# Mutating a minibinder against a RimI-like acetylase

The surface this binder covers runs from a largely nonpolar helix of the target, across neighbouring loops, to the exposed edge of a strand. The target is the ribosomal protein S18 acetylase RimI-like enzyme of Murimonas intestini, and the binder is a 64-residue miniprotein with two helices and a tail.

Target sequence: MEHFIRRMRPEDYDGVNILMTILHEVHATNRPDLFKPALAPYDLEEFSGLLEDSSRIAYVAEMSGKIAGLCMASIHYPAENPITYQIPYAYITDLCVLPSCQKQGIGKMLFTHMEDFVKSLGIRQISLKVWAFNSSALSFYEDMGFSPRSYIMEKDL

Starting binder: MSFFLTKEEREYEEKFEAFHDDMARLLRKYGKGGEEGLSEEEKQRIKDLIRFAIKELGFNPFNA

Backbone model:
Amino acid sequence: MEHFIRRMRPEDYDGVNILMTILHEVHATNRPDLFKPALAPYDLEEFSGLLEDSSRIAYVAEMSGKIAGLCMASIHYPAENPITYQIPYAYITDLCVLPSCQKQGIGKMLFTHMEDFVKSLGIRQISLKVWAFNSSALSFYEDMGFSPRSYIMEKDL
Amino acid sequence: MSFFLTKEEREYEEKFEAFHDDMARLLRKYGKGGEEGLSEEEKQRIKDLIRFAIKELGFNPFNA
């Protein structure tokens, strides 16, 4: 399998939309109390706006001329306030792959590409959220050097 | 591009390309007409394609 990592482009709309539709279905299946059934989570205008936003970074993995994976992040320079240090950080909003026989390779390639870019900006913090149902994602990010910072707890009444 | 794919690699790429083409077509049709622009067979096909992506193509949701 041959893959390469590049910046996401407007022409990638169909491939990105496919991956995001599958990703949403995974969320809706696991948390139907939070996620409504939905297809095509971006329209073309929303997608174009995402790509023009200079605070957002998006990479794709291409295989055989088709999008096999994506990684999206936002860059944050928090405003000063009296009680917290305002440390620049990147927040990974999405990472998903349709892996070849080398499943771990594509996800790691995408994350590493994003990590390298973030470091080139002088940013030394990356954060993200992993849903509790998604143990494979948790394992993946632990392997990439992440550790938990906080827990969001819930209770039905 | 490699000219020497294994049988398994060729089969995976063929499935991946067919999946991508079929899904792109259906999602474009959805974008033009919404759910009402899709027949019941087309809605079921999308569900089947999603299951195929997860089970056969190995979709991995490493999302935040």

All structures and effects here come from computer predictions, not from measurements. Every mutation is in the binder, and each mutant is built from and compared with the running best, initially the starting design.

## Leucine 38 to arginine

Leu38, in the loop between the binder's helices, grazes target Leu39. Would arginine here hurt how the binder sticks?

Yes, it's predicted to hurt. Arg38 rests against target Leu39, but binder Tyr30 loses its contacts with target Leu39 and Ala40. The mutation may unsettle the packing around this loop.

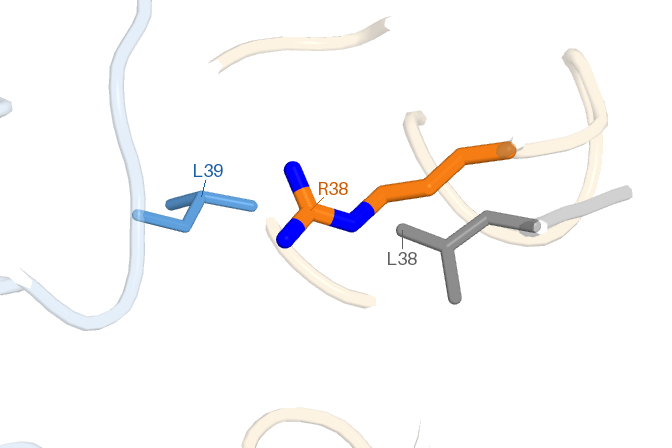
Leucine 38 to arginine beside target Leu39, with the old binder overlaid on the new pose, the old side chain gray, the new one orange and target residues blue. These views use one predicted model apiece and draw its polar contacts as dashes; the text goes by what most predictions agree on, which may be fewer bonds.

## Glutamate 9 to alanine, phenylalanine 19 to valine, methionine 23 to aspartate

In the binder's first helix, Glu9 touches target Met1, Phe19 covers target Ile18 and Ile22, and Met23 also meets Ile18. Do these mutations make a weaker binder?

Yes, a far weaker one is predicted, with no reliable bound arrangement. Shrinking one nonpolar side chain and charging another probably spoils the fit to the isoleucines, though no mutation is tested alone.

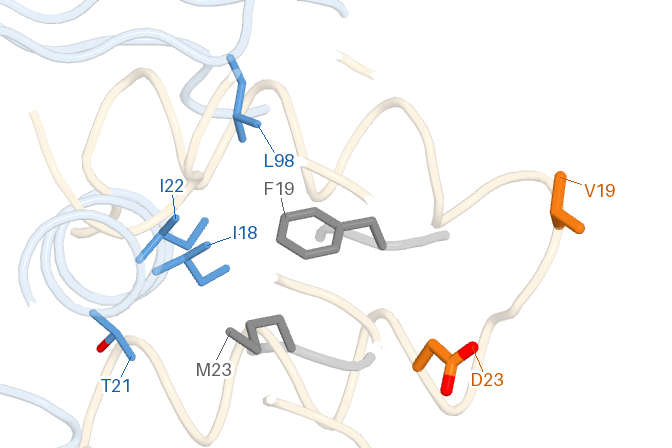
Phenylalanine 19 to valine and methionine 23 to aspartate, overlaid on the earlier pose near target Ile18, Thr21 and Ile22.

## Arginine 28 to threonine, leucine 57 to methionine, phenylalanine 59 to tryptophan

Binder Arg28 forms a salt bridge with target Asp14, and binder Leu57 touches target Leu98. The tail's Phe59 nestles among target Leu19, Ile22, Leu23, Cys96 and Leu98. Is this mutant an upgrade over the running best?

No, it's a large predicted downgrade, and its placement is uncertain. Threonine cannot make the salt bridge, and tryptophan may fit the pocket poorly; either could contribute.

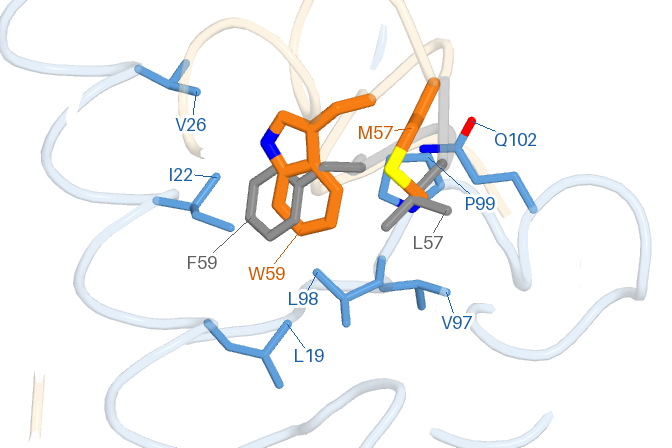
Phenylalanine 59 to tryptophan and leucine 57 to methionine near target Leu19, Ile22, Val26 and Leu98.

## Asparagine 60 to glutamine

Asn60, in the binder's tail, makes a backbone hydrogen bond with target Val97. Would glutamine hurt binding?

No, it's predicted to help. Gln60 keeps that bond and also lies against target Val97 and Pro99, probably thanks to its extra methylene. Nearby, binder Asn63 gains hydrogen bonds to target Asp94 and the Leu95 backbone. This mutant becomes the running best.

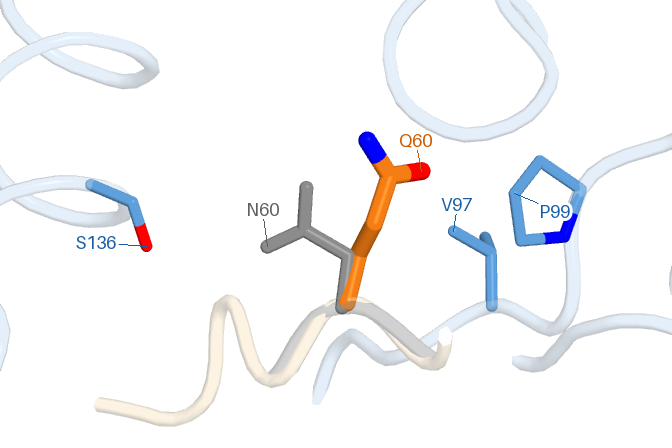
Asparagine 60 to glutamine near target Val97, Pro99 and Ser136.

## Glutamate 9 to lysine, glutamate 13 to lysine, phenylalanine 59 to tyrosine

Binder Glu9 and Glu13 hydrogen-bond to target Gln102 and Ser64, respectively, while binder Phe59 fills its nonpolar pocket. Is this mutant a weaker binder?

Not weaker, just about equivalent in the prediction, so it is set aside. The lysines lose those bonds, while Tyr59 stays in the pocket and bonds to the backbone of target Leu19 and Leu23. Gains and losses may cancel, or all may be minor.

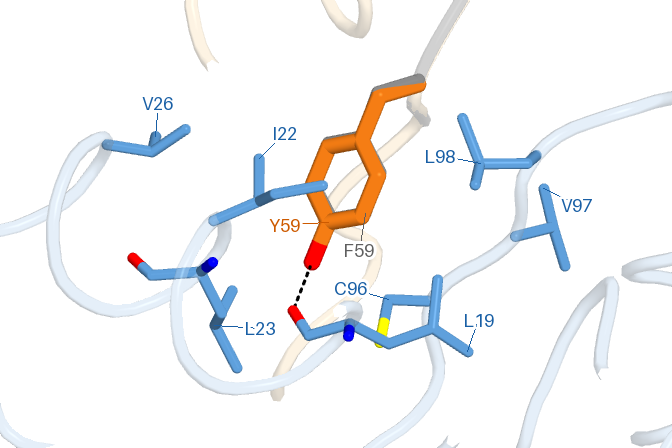
Phenylalanine 59 to tyrosine among target Leu19, Ile22, Leu23, Cys96 and Leu98.

## Leucine 27 to alanine

Leu27, in the binder's first helix, touches target Ile18, Thr21 and Leu39. Is alanine an upgrade?

No, it's a large predicted downgrade. Ala27 loses those contacts and only brushes target Asn17. As this is the sole mutation, leucine's nonpolar bulk is very likely important here.

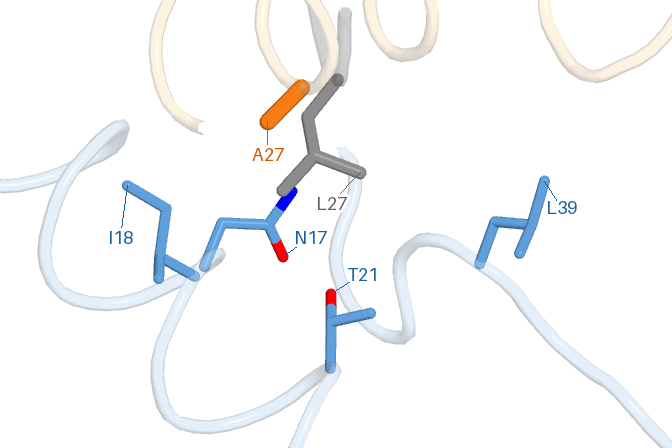
Leucine 27 to alanine near target Asn17, Ile18, Thr21 and Leu39.

## Phenylalanine 16 to isoleucine, arginine 28 to tyrosine, asparagine 63 to leucine

Binder Phe16 lies against target Met63, Lys66, Ala68 and Leu98. Binder Arg28 pairs with target Asp14, and the tail's Asn63 hydrogen-bonds to target Asp94 and Leu95. Would these mutations hurt binding?

Yes, they're predicted to hurt badly, leaving no trustworthy model of the complex. An aromatic contact, a salt bridge and a hydrogen-bonding amide all go at once, so the blame cannot be divided.

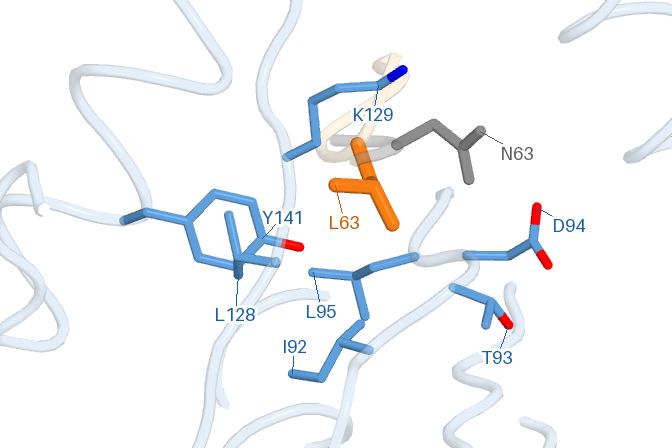
Asparagine 63 to leucine near target Thr93, Asp94 and Leu95.

## Leucine 38 to asparagine

The binder's loop residue Leu38 makes only glancing contact with target Leu39. Does asparagine make a weaker binder?

Yes, a weaker one is predicted. Asn38 is just as peripheral, but binder Tyr30 again loses target Leu39, and binder Asn63 loses hydrogen bonds. With both polar replacements faring worse, leucine may help by supporting the binder's own structure.

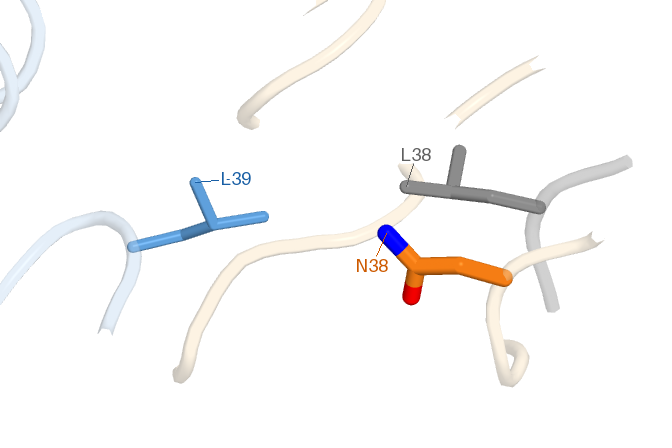
Leucine 38 to asparagine beside target Leu39.

## Glutamate 13 to tryptophan, phenylalanine 59 to tryptophan, asparagine 63 to tyrosine

Binder Glu13 bonds to target Ser64, Phe59 occupies the nonpolar pocket, and binder Asn63 bonds to target Asp94 and Leu95. Are larger aromatics an upgrade?

No, they're a large predicted downgrade. Trp13 reaches target Met63 but drops the Ser64 bond, Trp59 loses target Leu23 and Val26, and Tyr63 loses target Asp94. Binder Phe16 also slips off target Met63 and Ala68, suggesting that the combined bulk shifts the fit.

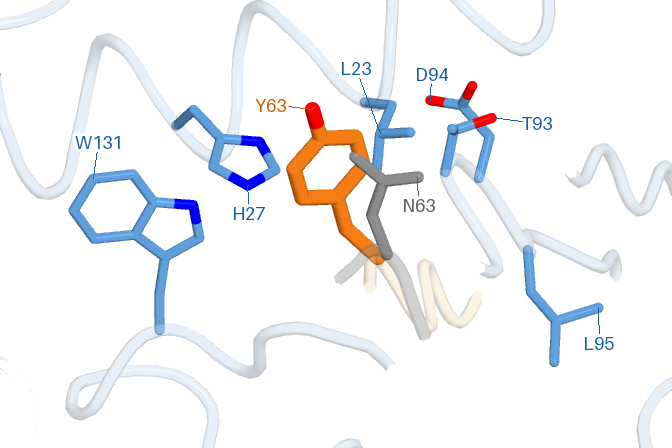
Asparagine 63 to tyrosine near target Leu23, His27, Asp94 and Leu95.

## Tyrosine 12 to tryptophan, histidine 20 to methionine, proline 61 to alanine

In the binder's first helix, Tyr12 bonds to the backbone of target Pro99 and touches Ser100 and Cys101, while His20 meets target Ile18 and Lys66. The tail's Pro61 touches target Val26 and bonds through its backbone to Asn134. Would these mutations hurt binding?

No, they're expected to help, and all join the running best. Trp12 gives up the hydrogen bond but spreads across target Met1, Met63 and Leu98 through Cys101. Met20 keeps the same partners, and Ala61 keeps the Asn134 bond but loses Val26. Wider nonpolar coverage is a plausible reason, though no single mutation can claim the gain.

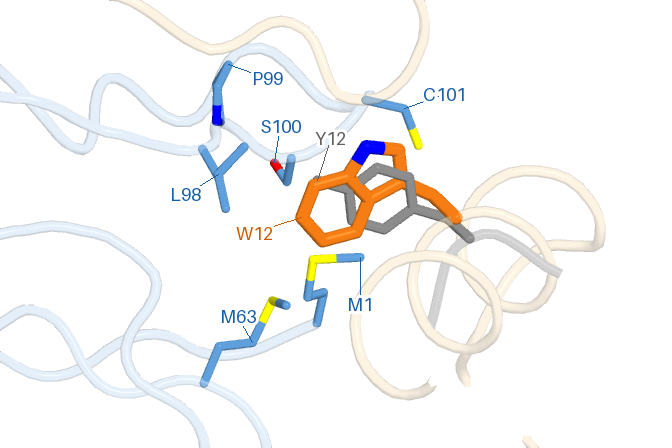
Tyrosine 12 to tryptophan near target Met1, Met63, Leu98 and Pro99.

## Phenylalanine 16 to isoleucine, alanine 61 to aspartate, phenylalanine 62 to valine

Binder Phe16 spans target Met63, Lys66, Ala68 and Leu98, and Ala61 bonds to target Asn134. The tail's Phe62 sits among target Leu95, Ala137, Phe140 and Tyr141. Is this mutant a weaker binder?

Yes, the prediction is weaker binding. Ile16 retains only Met63, and Val62 no longer lies against Tyr141, although Asp61 adds hydrogen bonds to target His27 and Asn134. Binder Trp12 loses contacts too, so lost packing probably outweighs the polar gains.

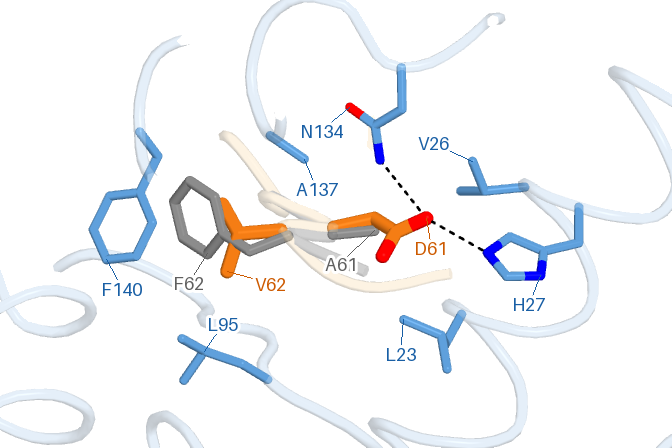
Phenylalanine 62 to valine and alanine 61 to aspartate near target His27, Leu95, Asn134 and Phe140.

## Glycine 31 to glutamine

Gly31, late in the binder's first helix, has no consistent contact with the target. Is glutamine an upgrade?

No, it's predicted to be a sideways move, and the running best stands. Gln31 hydrogen-bonds to the backbone of target Ala40 and Tyr42 and touches Asp43. Such bonds may do little more than replace those made with water.

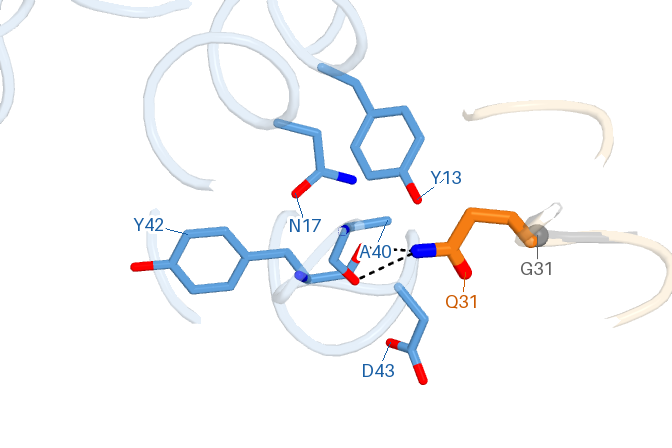
Glycine 31 to glutamine near target Ala40, Tyr42 and Asp43.

## Arginine 28 to lysine, alanine 53 to tyrosine, glutamine 60 to tyrosine

Binder Arg28 pairs with target Asp14, Ala53 in the second helix touches target Ile22, and binder Gln60 lies along target Val97 and Pro99. Would these mutations hurt binding?

Yes, they're predicted to hurt greatly, and no dependable binding mode emerges. Lysine preserves the charge, so crowding by a tyrosine, perhaps in alanine's small space, is a reasonable but untested explanation.

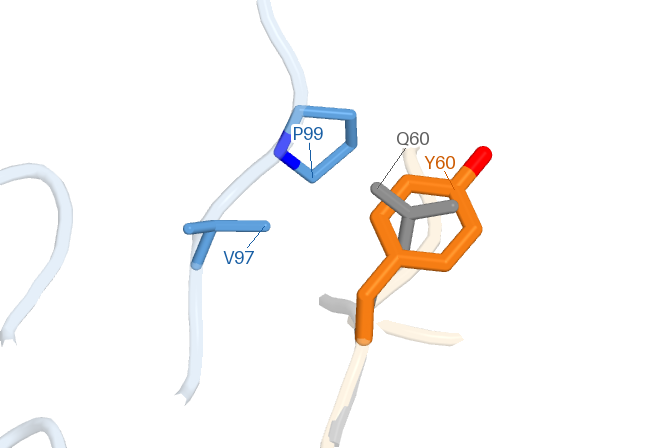
Glutamine 60 to tyrosine beside target Val97 and Pro99.

## Glutamate 17 to aspartate, leucine 57 to valine, phenylalanine 59 to tryptophan

Binder Glu17 skims target Ser64, Leu57 in the second helix touches target Leu98, and Phe59 fills its pocket. Do these mutations make a weaker binder?

Yes, a far weaker one is predicted. Asp17 meets target Lys66, but Val57 loses Leu98 and Trp59 loses target Leu19. Every mutant carrying Trp59 has fared badly, which hints at a size limit, though each has other mutations too.

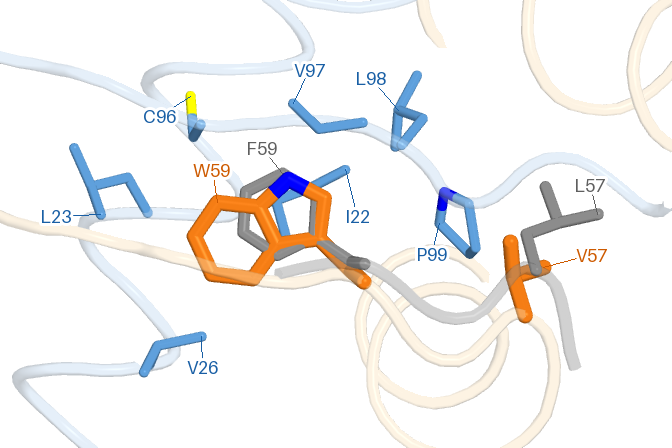
Phenylalanine 59 to tryptophan and leucine 57 to valine near target Ile22, Leu23, Leu98 and Pro99.

## Glutamate 17 to leucine, glycine 31 to glutamine, phenylalanine 62 to leucine

Binder Glu17 hardly reaches target Ser64, Gly31 has no regular partner, and binder Phe62 rests among target Leu95, Ala137, Phe140 and Tyr141. Is this mutant an upgrade?

Yes, it's a predicted upgrade and becomes the running best. Leu17 lies against target Lys66, Gln31 bonds to the target's Ala40 and Tyr42 backbone, and Leu62 keeps its backbone bonds while giving up packing against Tyr141. Since Gln31 alone changed little, the gain may come from either leucine or from the combination.

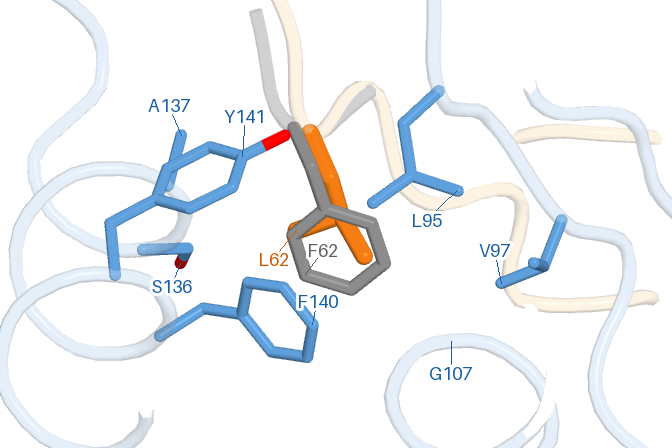
Phenylalanine 62 to leucine among target Leu95, Ala137, Phe140 and Tyr141.

## Tryptophan 12 to tyrosine, leucine 17 to isoleucine, glutamine 31 to arginine

Binder Trp12 covers the patch around target Met63 and Pro99, Leu17 touches target Lys66, and Gln31 bonds to target Ala40 and Tyr42. Would these mutations hurt binding?

No, the prediction shows no real effect, and they are not kept. Tyr12 covers less but regains the Pro99 bond, Ile17 moves to target Ser64, and Arg31 forms a salt bridge with target Asp14. These positions seem to allow alternative solutions.

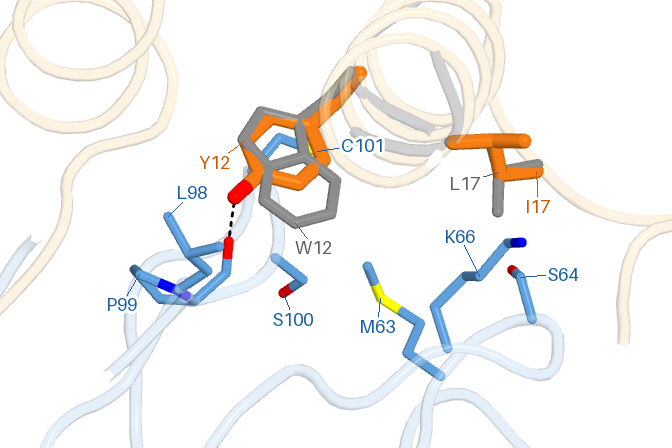
Tryptophan 12 to tyrosine and leucine 17 to isoleucine near target Met63, Ser64, Lys66 and Pro99.

## Serine 2 to arginine

Ser2, at the binder's N-terminus, makes no lasting contact with the target. Does arginine make a weaker binder?

Not weaker, just equivalent as modelled, so serine stays. Arg2 finds no stable partner either, which probably explains the indifference.

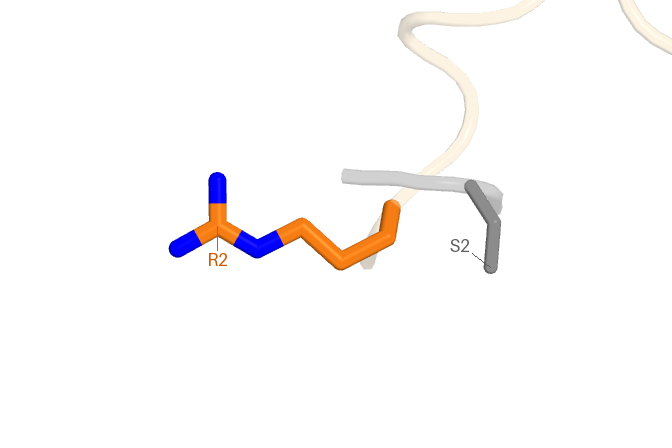
Serine 2 to arginine, with the old binder overlaid on the new pose and no target residue close enough to draw.

## Leucine 62 to isoleucine

Binder Leu62 touches target Leu95, Ala137 and Phe140, with backbone bonds to Leu95 and Tyr141. Is isoleucine an upgrade?

No, it's a predicted sideways move, so leucine stays. Ile62 keeps these interactions and also rests against target Tyr141. The pocket appears to accept either shape.

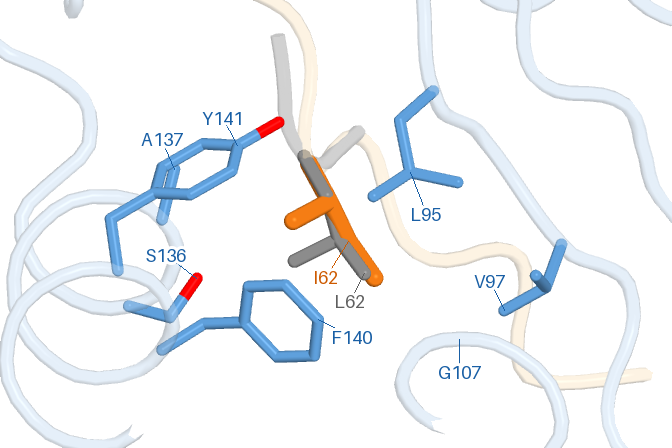
Leucine 62 to isoleucine among target Leu95, Ala137, Phe140 and Tyr141.

## Glutamate 8 to methionine, phenylalanine 16 to tyrosine, alanine 64 to isoleucine

Binder Glu8 touches target Cys101, Phe16 lies against target Met63, Lys66, Ala68 and Leu98, and the binder's terminal Ala64 meets target Lys129. Would these mutations hurt binding?

Yes, they're predicted to hurt badly. Met8 only grazes Cys101, Tyr16 keeps its neighbours and bonds to the target's Lys66 and Ile67 backbone, and Ile64 swings to target Leu23 and His27. A buried hydroxyl or a displaced tail could be costly, but the contacts do not clearly explain so large a loss.

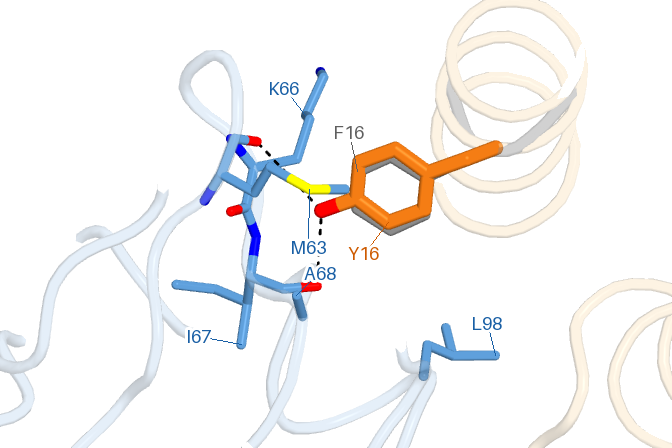
Phenylalanine 16 to tyrosine near target Met63, Lys66, Ile67, Ala68 and Leu98.

## What this target wants from a binder

The best design overall carries Trp12, Leu17, Met20, Gln31, Gln60, Ala61 and Leu62. It is predicted to bind far better than the start, with a confidently modelled interface.

Final binder: MSFFLTKEEREWEEKFLAFMDDMARLLRKYQKGGEEGLSEEEKQRIKDLIRFAIKELGFQALNA

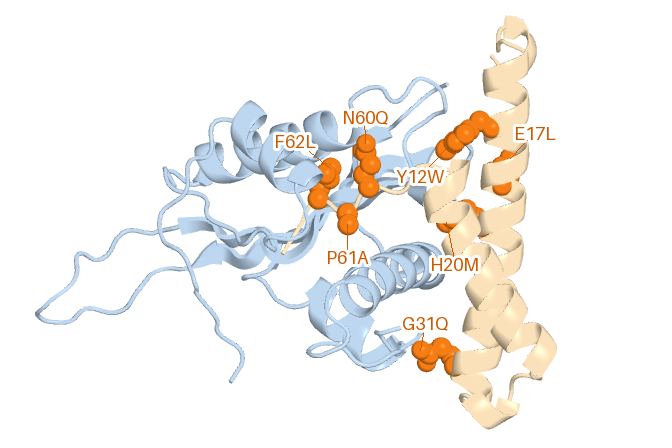
The whole final complex, with the target pale blue, the binder pale orange and side chains that differ from the start as orange spheres.

The predictions favor a nonpolar face on the binder's first helix. Leu27 has the clearest support, while Phe19, Met20 and Met23 cover target Ile18. Phe16 suits the patch at target Met63 and Ala68, beside tryptophan or tyrosine at binder position 12. Binder Arg28 pairs with target Asp14, and every mutant replacing it fares badly, though always alongside other mutations.

In the tail, the predictions favor backbone hydrogen bonds to target Leu95 and Val97. The preferred binder side chains are phenylalanine, or perhaps tyrosine, at 59, glutamine at 60, leucine or isoleucine at 62, and asparagine at 63.

They disfavor trimming binder Leu27 to alanine or making binder Leu38 polar. On the less certain evidence of combined mutations, they also disfavor tryptophan at 59, replacing Phe16 or Asn63, and a charge at 23. Extra polar contacts at the rim, as at binder position 31, bring little predicted benefit on their own.